Reshaping a minibinder against glutamate-ammonia-ligase adenylyltransferase

The surface covered by the binder centred on one helix of glutamate-ammonia-ligase adenylyltransferase from Betaproteobacteria, where nonpolar side chains mingled with polar ones, and extended into neighbouring loops bearing charged residues. The 92-residue minibinder laid its first two helices across this patch. All structures and binding outcomes described here were predicted by computation, and none was measured.

Target sequence: MRQKMLDGHPNNSELFDLKHDRGGIVDVEFIVQYLLLAHAARYPQLADNIGNLALLKRAGELGLIPGELASRVAEAYRDYRRLQHTMRLQGSEKARVPTGEIATHAEAVQALWQQVFTAGS

Starting binder sequence: GEEEEEEDEEDEEVLELKVEFYEDALKEKKEELRKLEESSSDPEIRAIVEQKRKILQKAINNLMKMLVDDFSNGVSSERLIEAMNRIWDLWQ

Backbone model:
Amino acid sequence: MRQKMLDGHPNNSELFDLKHDRGGIVDVEFIVQYLLLAHAARYPQLADNIGNLALLKRAGELGLIPGELASRVAEAYRDYRRLQHTMRLQGSEKARVPTGEIATHAEAVQALWQQVFTAGS
Amino acid sequence: GEEEEEEDEEDEEVLELKVEFYEDALKEKKEELRKLEESSSDPEIRAIVEQKRKILQKAINNLMKMLVDDFSNGVSSERLIEAMNRIWDLWQ
């Protein structure tokens, strides 16, 4: 019997690490900081001191990434940071949440990652 | 505790990966500008290259601020300063 396959993935507390899992905070920071280094010489407005979220939006406005995807990833990053801060105030050192709560966010970040790092090779 | 120590090790690994990746990206940009400058005696091209160097310097300064913000809770100040110096020295 293929019980492992049929169980799919039982609800046994599978958690998403907001910071380090694929599609999390670190991936967004990687994307934004790469776009800055790769494109600032051509698009000087990227070199303004405006932070991760504004940089991501500006990259979308410049057409360096799809504008809709830039907006979805910005929302994901904002929610991740809000959850992270909330959990720190409650005394949690690791910001981990049920994977289903952020699955759509993680998918958007992974889609942007693939466009930035794999499609441009 | 144990969770905190594991988190710090992950942050240090991420910092090293970022530094290596950014070093490679900056090497590519340095080489791109060097080739452009060497391929032309046109003063207007030389001015464009210098302008691009200044913009990239500003971008690196902002990157340094982002790295501090990203890692201030998970990596020692010594490790952060060392990482930033690696990127800065490569760009110089």
């Amino acid at each position: 019997m293929r019980q492992k396959m049929l169980d799919g993935h039982p609800n046994n507390s599978e958690l998403f690490d907001l910071k380090h899992d694929r599609g999390g905070i670190v991936d967004v920071e990687f994307i934004v900081q790469y776009l800055l280094l790769a494109h600032a010489a051509r698009y000087p407005q990227l070199a303004d001191n405006i932070g991760n979220l504004a940089l991501l939006k500006r990259a979308g406005e410049l057409g360096l990434i799809p504008g809709e995807l830039a907006s979805r990833v910005a929302e994901a990053y904002r929610d991740y940071r809000r959850l992270q801060h909330t959990m720190r105030l409650q005394g949690s050192e690791k910001a981990r949440v049920p994977t289903g709560e952020i699955a759509t966010h993680a998918e958007a970040v992974q889609a942007l990652w693939q466009q930035v790092f794999t499609a441009g090779s | 505790g144990e969770e905190e120590e594991e988190e710090d090790e992950e942050d240090e690994e991420v910092l090293e990966l970022k530094v290596e990746f950014y070093e490679d990206a900056l090497k590519e940009k340095k080489e791109e500008l060097r080739k452009l400058e060497e391929s032309s005696s046109d003063p207007e091209i030389r001015a464009i290259v210098e302008q691009k160097r200044k913009i990239l310097q500003k971008a690196i300064n902002n990157l340094m601020k982002m790295l501090v913000d990203d890692f201030s809770n998970g990596v020692s100040s010594e490790r952060l300063i060392e990482a930033m110096n690696r990127i800065w020295d490569l760009w110089q």

Each trial made two swaps in the parent, meaning the best binder up to that point.

Trial 1 put methionine in place of Lys18 and glutamine in place of Lys29, both in the first helix, and ranked far worse. Methionine still lay against target Phe30 but could not form the lysine's salt bridge to Glu29, while glutamine preserved a hydrogen bond to the backbone of target Ala38. The binder also shifted, losing links to target His20 and Lys94.

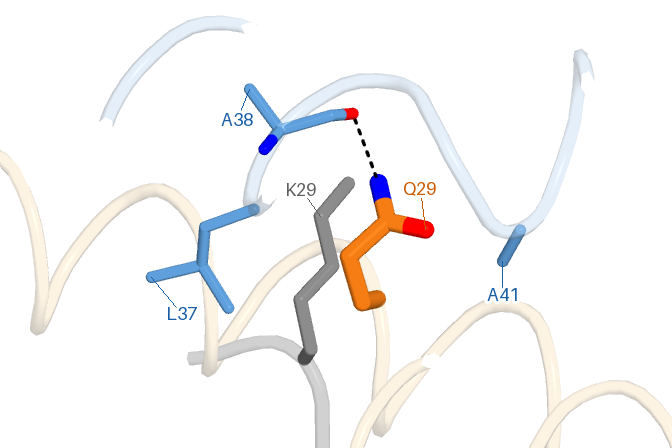
Glutamine in place of Lys29 near target Leu37, Ala38 and Ala41, with the old side chain gray, the new one orange and target residues blue. In every panel, a dashed line is a polar contact in that particular model; the text goes by what most predictions agree on, which may be fewer bonds.

Trial 2, with tryptophan in place of Lys52 and leucine in place of Ala59 in the second helix, ranked far worse. The lysine had hydrogen-bonded to the backbone of target Ala41, and the alanine had rested on target Leu36. The variant could not be placed reliably, perhaps because the larger side chains lacked room.

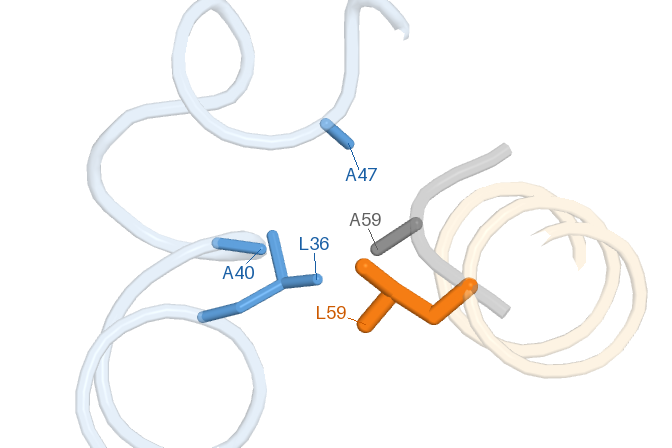
Leucine in place of Ala59, with target Leu36, Ala40 and Ala47.

In trial 3, arginine in place of Glu7 and valine in place of Asp70 ranked far worse. Early in the first helix, arginine surrendered the glutamate's salt bridge to target Lys19 and found no lasting partner. In the second, valine removed a negative charge beside target Glu29 and gained a backbone hydrogen bond to Lys19, but lost the bond to target Gln33. The lost polar pairings may have outweighed any relief from repulsion.

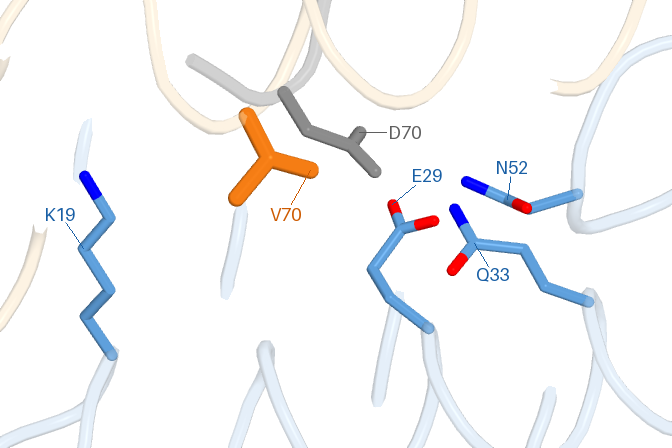
Valine in place of Asp70, with target Lys19, Glu29 and Gln33.

Trial 4 introduced tyrosine in place of Leu63 and asparagine in place of Met66, and the design ranked far worse. These second-helix residues had both covered target Gln33, with the leucine also reaching Leu37 and the methionine Gly51 and Leu55. No dependable complex emerged, possibly because this snug region favored nonpolar partners of the original shapes.

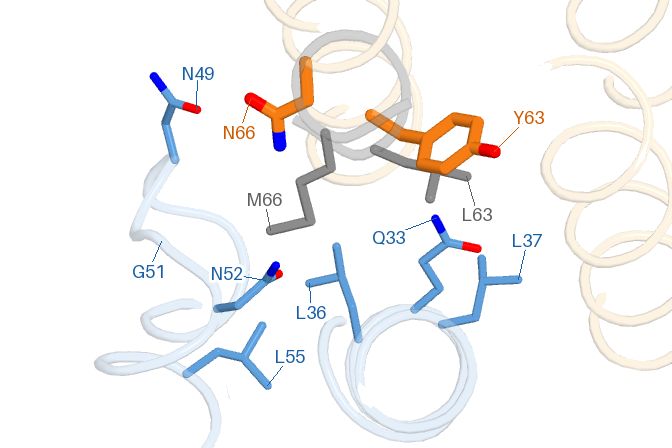
Tyrosine in place of Leu63 and asparagine in place of Met66, with target Gln33, Leu37 and Leu55.

With arginine in place of Lys58 and glutamate in place of Asp70, trial 5 ranked about level with the parent and was not kept. Both second-helix swaps conserved charge. Arginine stayed against target Ala47 without the salt bridge to Asp48, and glutamate lost the hydrogen bond to target Gln33. Binder Lys18 picked up a bond to that glutamine, which may have compensated.

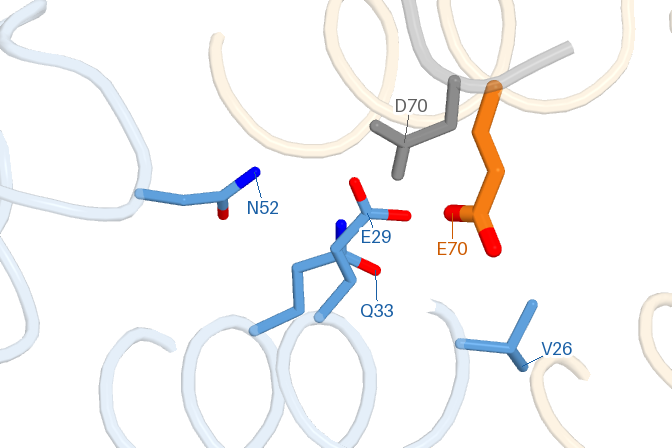
Glutamate in place of Asp70, with target Val26, Glu29 and Gln33.

Trial 6 used tyrosine in place of Lys58 and glutamine in place of Asp70, and it ranked far worse. Tyrosine removed the charge that had paired with target Asp48, and glutamine neutralized the position beside target Glu29. The binder's placement was too uncertain to show which mattered.

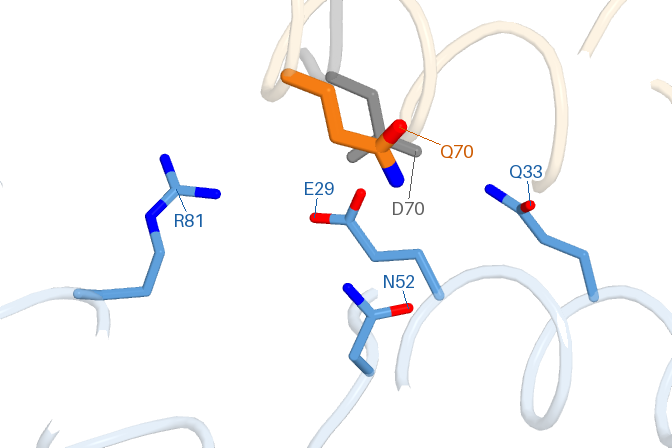
Glutamine in place of Asp70, with target Glu29, Gln33 and Arg81.

Aspartate in place of Glu10 and arginine in place of Lys29 left the ranking essentially unchanged in trial 7, so the parent stayed. Near opposite ends of the first helix, aspartate still touched target His20 and arginine still touched target Ala38, though each lost its hydrogen bond. Those particular bonds therefore seemed dispensable.

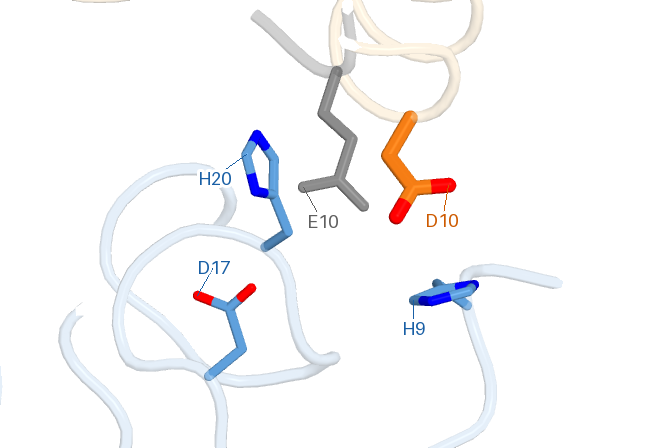
Aspartate in place of Glu10, with target His9, Asp17 and His20.

Trial 8 put tyrosine in place of Leu26 and methionine in place of Leu63. It ranked far worse. Binder Leu26 had only grazed target Leu37 from the first helix, while Leu63 had pressed on it from the second. Disturbed packing around that target leucine was a plausible cause, but there was no trustworthy arrangement to inspect.

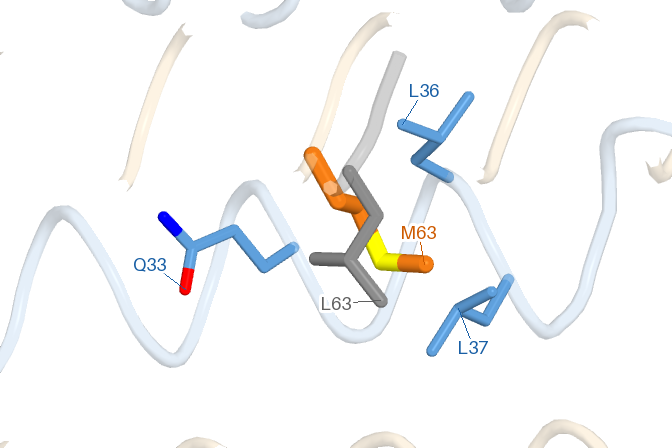
Methionine in place of Leu63, with target Gln33, Leu36 and Leu37.

Trial 9, carrying histidine in place of Asp11 and leucine in place of Tyr22, ranked far worse. In the first helix, the aspartate had formed a salt bridge with target Lys19 and a hydrogen bond with His20, while the tyrosine had bonded to target Gln33 and leaned on Leu37. The modelled complex became uncertain, perhaps for want of the carboxylate, the tyrosine's ring and hydroxyl, or both.

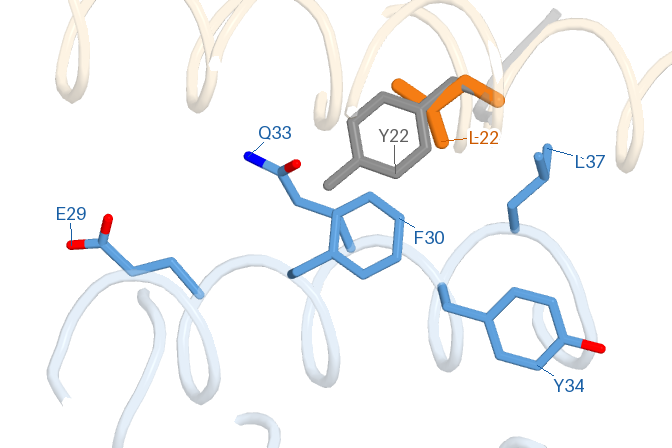
Leucine in place of Tyr22, with target Phe30, Gln33 and Leu37.

In trial 10, leucine in place of Lys18 and glutamate in place of Tyr22 ranked far worse. Leucine kept contact with target Phe30 but offered no polar tip. Glutamate retained the hydrogen bond to target Gln33 yet no longer covered Leu37, hinting that the tyrosine ring mattered too. A new salt bridge from binder Asp70 to target Arg81 did not rescue the design.

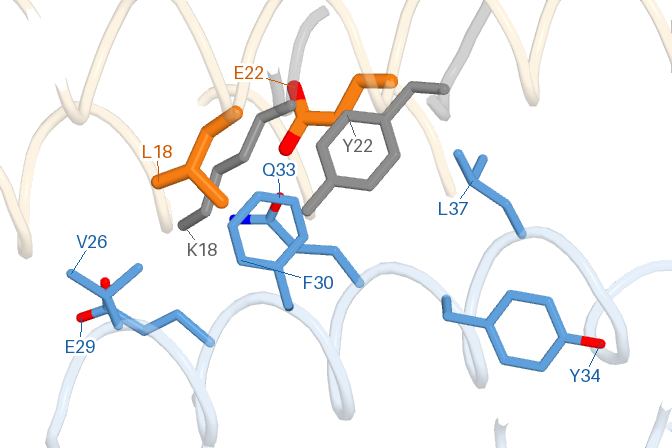
Leucine in place of Lys18 and glutamate in place of Tyr22, with target Glu29, Phe30, Gln33 and Leu37.

Trial 11 brought valine in place of Asp11 and isoleucine in place of Leu17, and the pair ranked far worse. Isoleucine met target Met5, whereas the leucine had just brushed Phe30. Valine lost the aspartate's links to target Lys19 and His20, probably the costlier change, since a nonpolar side chain has little to offer that polar loop.

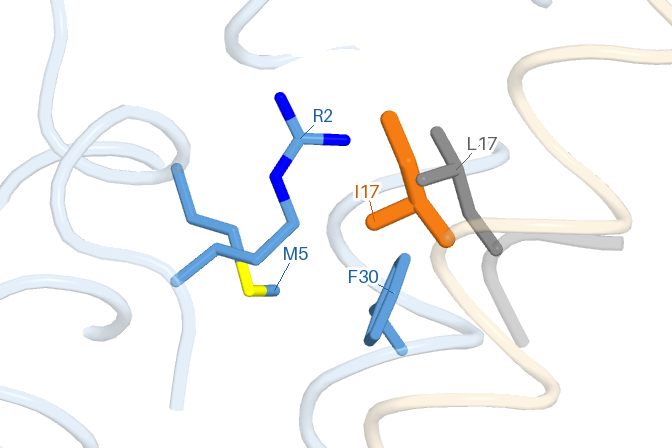
Isoleucine in place of Leu17, with target Arg2, Met5 and Phe30.

Trial 12, with tyrosine in place of Phe21 and phenylalanine in place of Leu63, ranked far worse. Binder Phe21 had nestled among target Phe30, Tyr34 and Phe117, and binder Leu63 against target Gln33 and Leu37. Both swaps added bulk, so crowding was possible, although the variant could not be positioned with confidence.

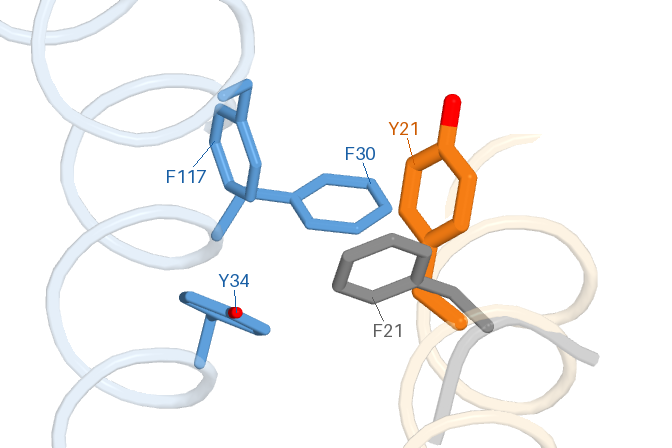
Tyrosine in place of Phe21, laid onto the parent's pose, with target Phe30, Tyr34 and Phe117.

Trial 13 put valine in place of Phe21 and glutamate in place of Asp70. It ranked better and became the parent. Valine gave up target Tyr34 and Phe117 but kept Phe30 and reached Met1, and binder Leu17 settled onto target Phe30. Glutamate held the hydrogen bond to target Gln33, while binder Lys18 traded its salt bridge with target Glu29 for a bond to Gln33. The smaller residue may have let the first helix seat more comfortably, but neither swap was tested alone.

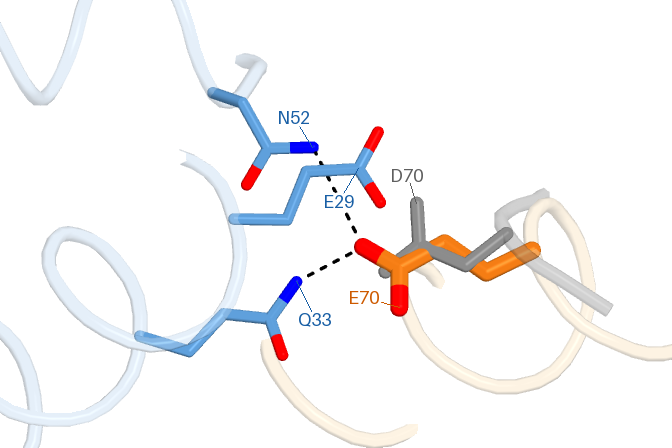
Glutamate in place of Asp70, with target Glu29, Gln33 and Asn52.

In trial 14, isoleucine in place of both Leu63 and Leu67 ranked far worse than the new parent. Binder position 63 kept target Gln33 and Leu37 and added Leu36, and position 67 still only skimmed Gln33. Binder Met66 slipped off target Gly51, but these small contact changes did not explain so large a drop.

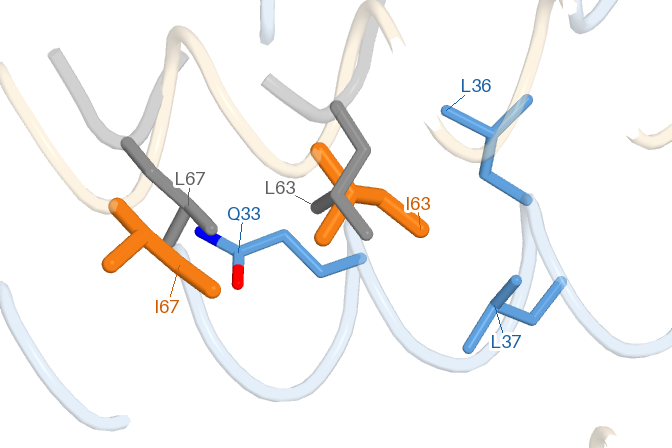
Isoleucine in place of Leu63 and Leu67, with target Gln33, Leu36 and Leu37.

With threonine in place of Ala25 and glutamine in place of Arg79, trial 15 ranked better, and both swaps were carried forward. The alanine had touched target Tyr34, whereas the slightly larger threonine lay against Leu37 and Ala38, plausibly filling space beneath the binder's first helix. Position 79, in the third helix, had no persistent target contact before or after, though an indirect contribution remained possible.

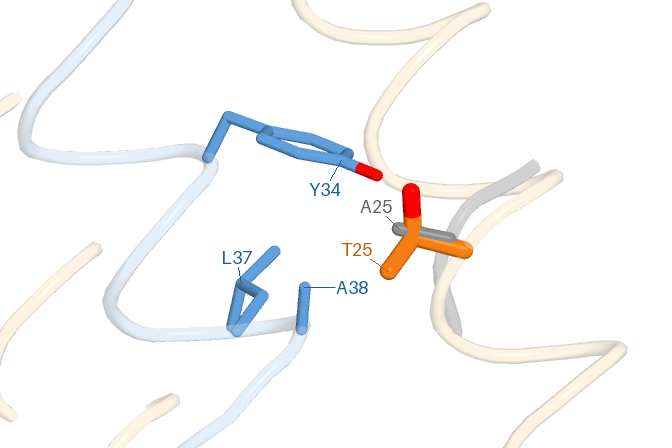
Threonine in place of Ala25, with target Tyr34, Leu37 and Ala38.

Trial 16 introduced glutamine in place of Lys29 and asparagine in place of Met66, and it ranked far worse. Glutamine maintained the contacts with target Ala38. The shorter, polar asparagine hydrogen-bonded to target Gln33 but no longer reached Leu55. The binder shifted, breaking the salt bridge between its Glu7 and target Lys19, so the new bond seemed a poor exchange.

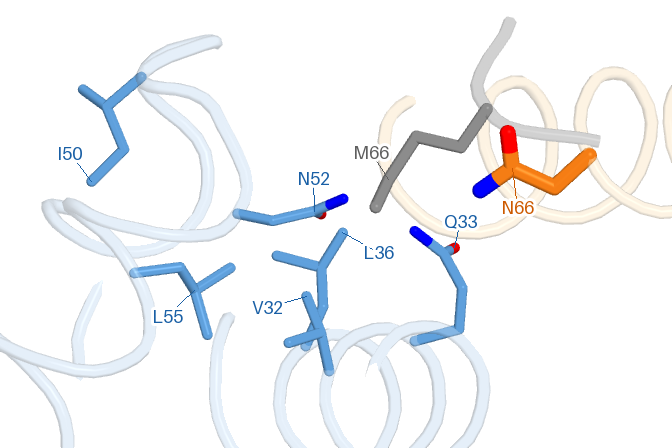
Asparagine in place of Met66, with target Gln33, Leu36 and Leu55.

The best design overall came from trial 15 and carried Val21, Thr25, Glu70 and Gln79. It ranked far better than the starting binder, and its interface was predicted with confidence.

Final binder sequence: GEEEEEEDEEDEEVLELKVEVYEDTLKEKKEELRKLEESSSDPEIRAIVEQKRKILQKAINNLMKMLVDEFSNGVSSEQLIEAMNRIWDLWQ

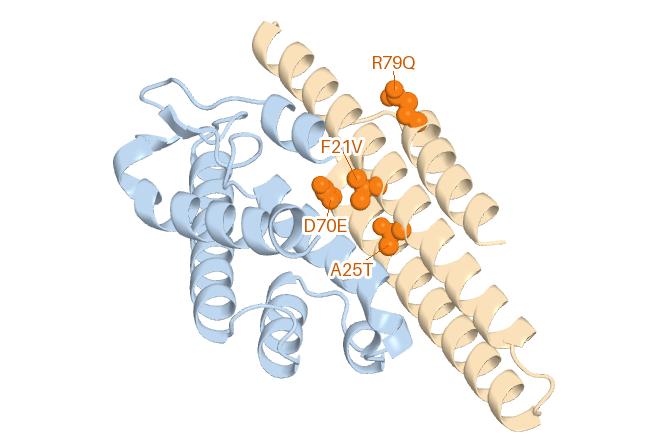
The final complex, with the target pale blue, the binder pale orange and side chains that differ from the start as orange spheres.

The predictions favored a closely fitted cover over target Phe30, Gln33 and Leu37. On the binder, this meant nonpolar Leu17 and compact Val21 against the phenylalanine, Tyr22, Thr25, Leu26 and Leu63 around the leucine, and the long Met66 stretching from the glutamine to target Leu55. Binder Lys18, Tyr22 and Glu70 supplied hydrogen bonds to target Gln33. At the edges, the favored design kept acidic Glu7 and Asp11 facing target Lys19 and His20, while charge-conserving swaps at binder positions 10, 29 and 58 were tolerated.

Because every swap came paired, the cautions about single positions remained inferences. The predictions disfavored designs that replaced binder Leu63, even with isoleucine, shortened Met66 to asparagine, removed Tyr22, or added bulk at positions 21, 26 or 59. They likewise went against designs that lost the lysine at 18 or the acid at 7, 11 or 70, even where that acid sat beside a like charge on the target.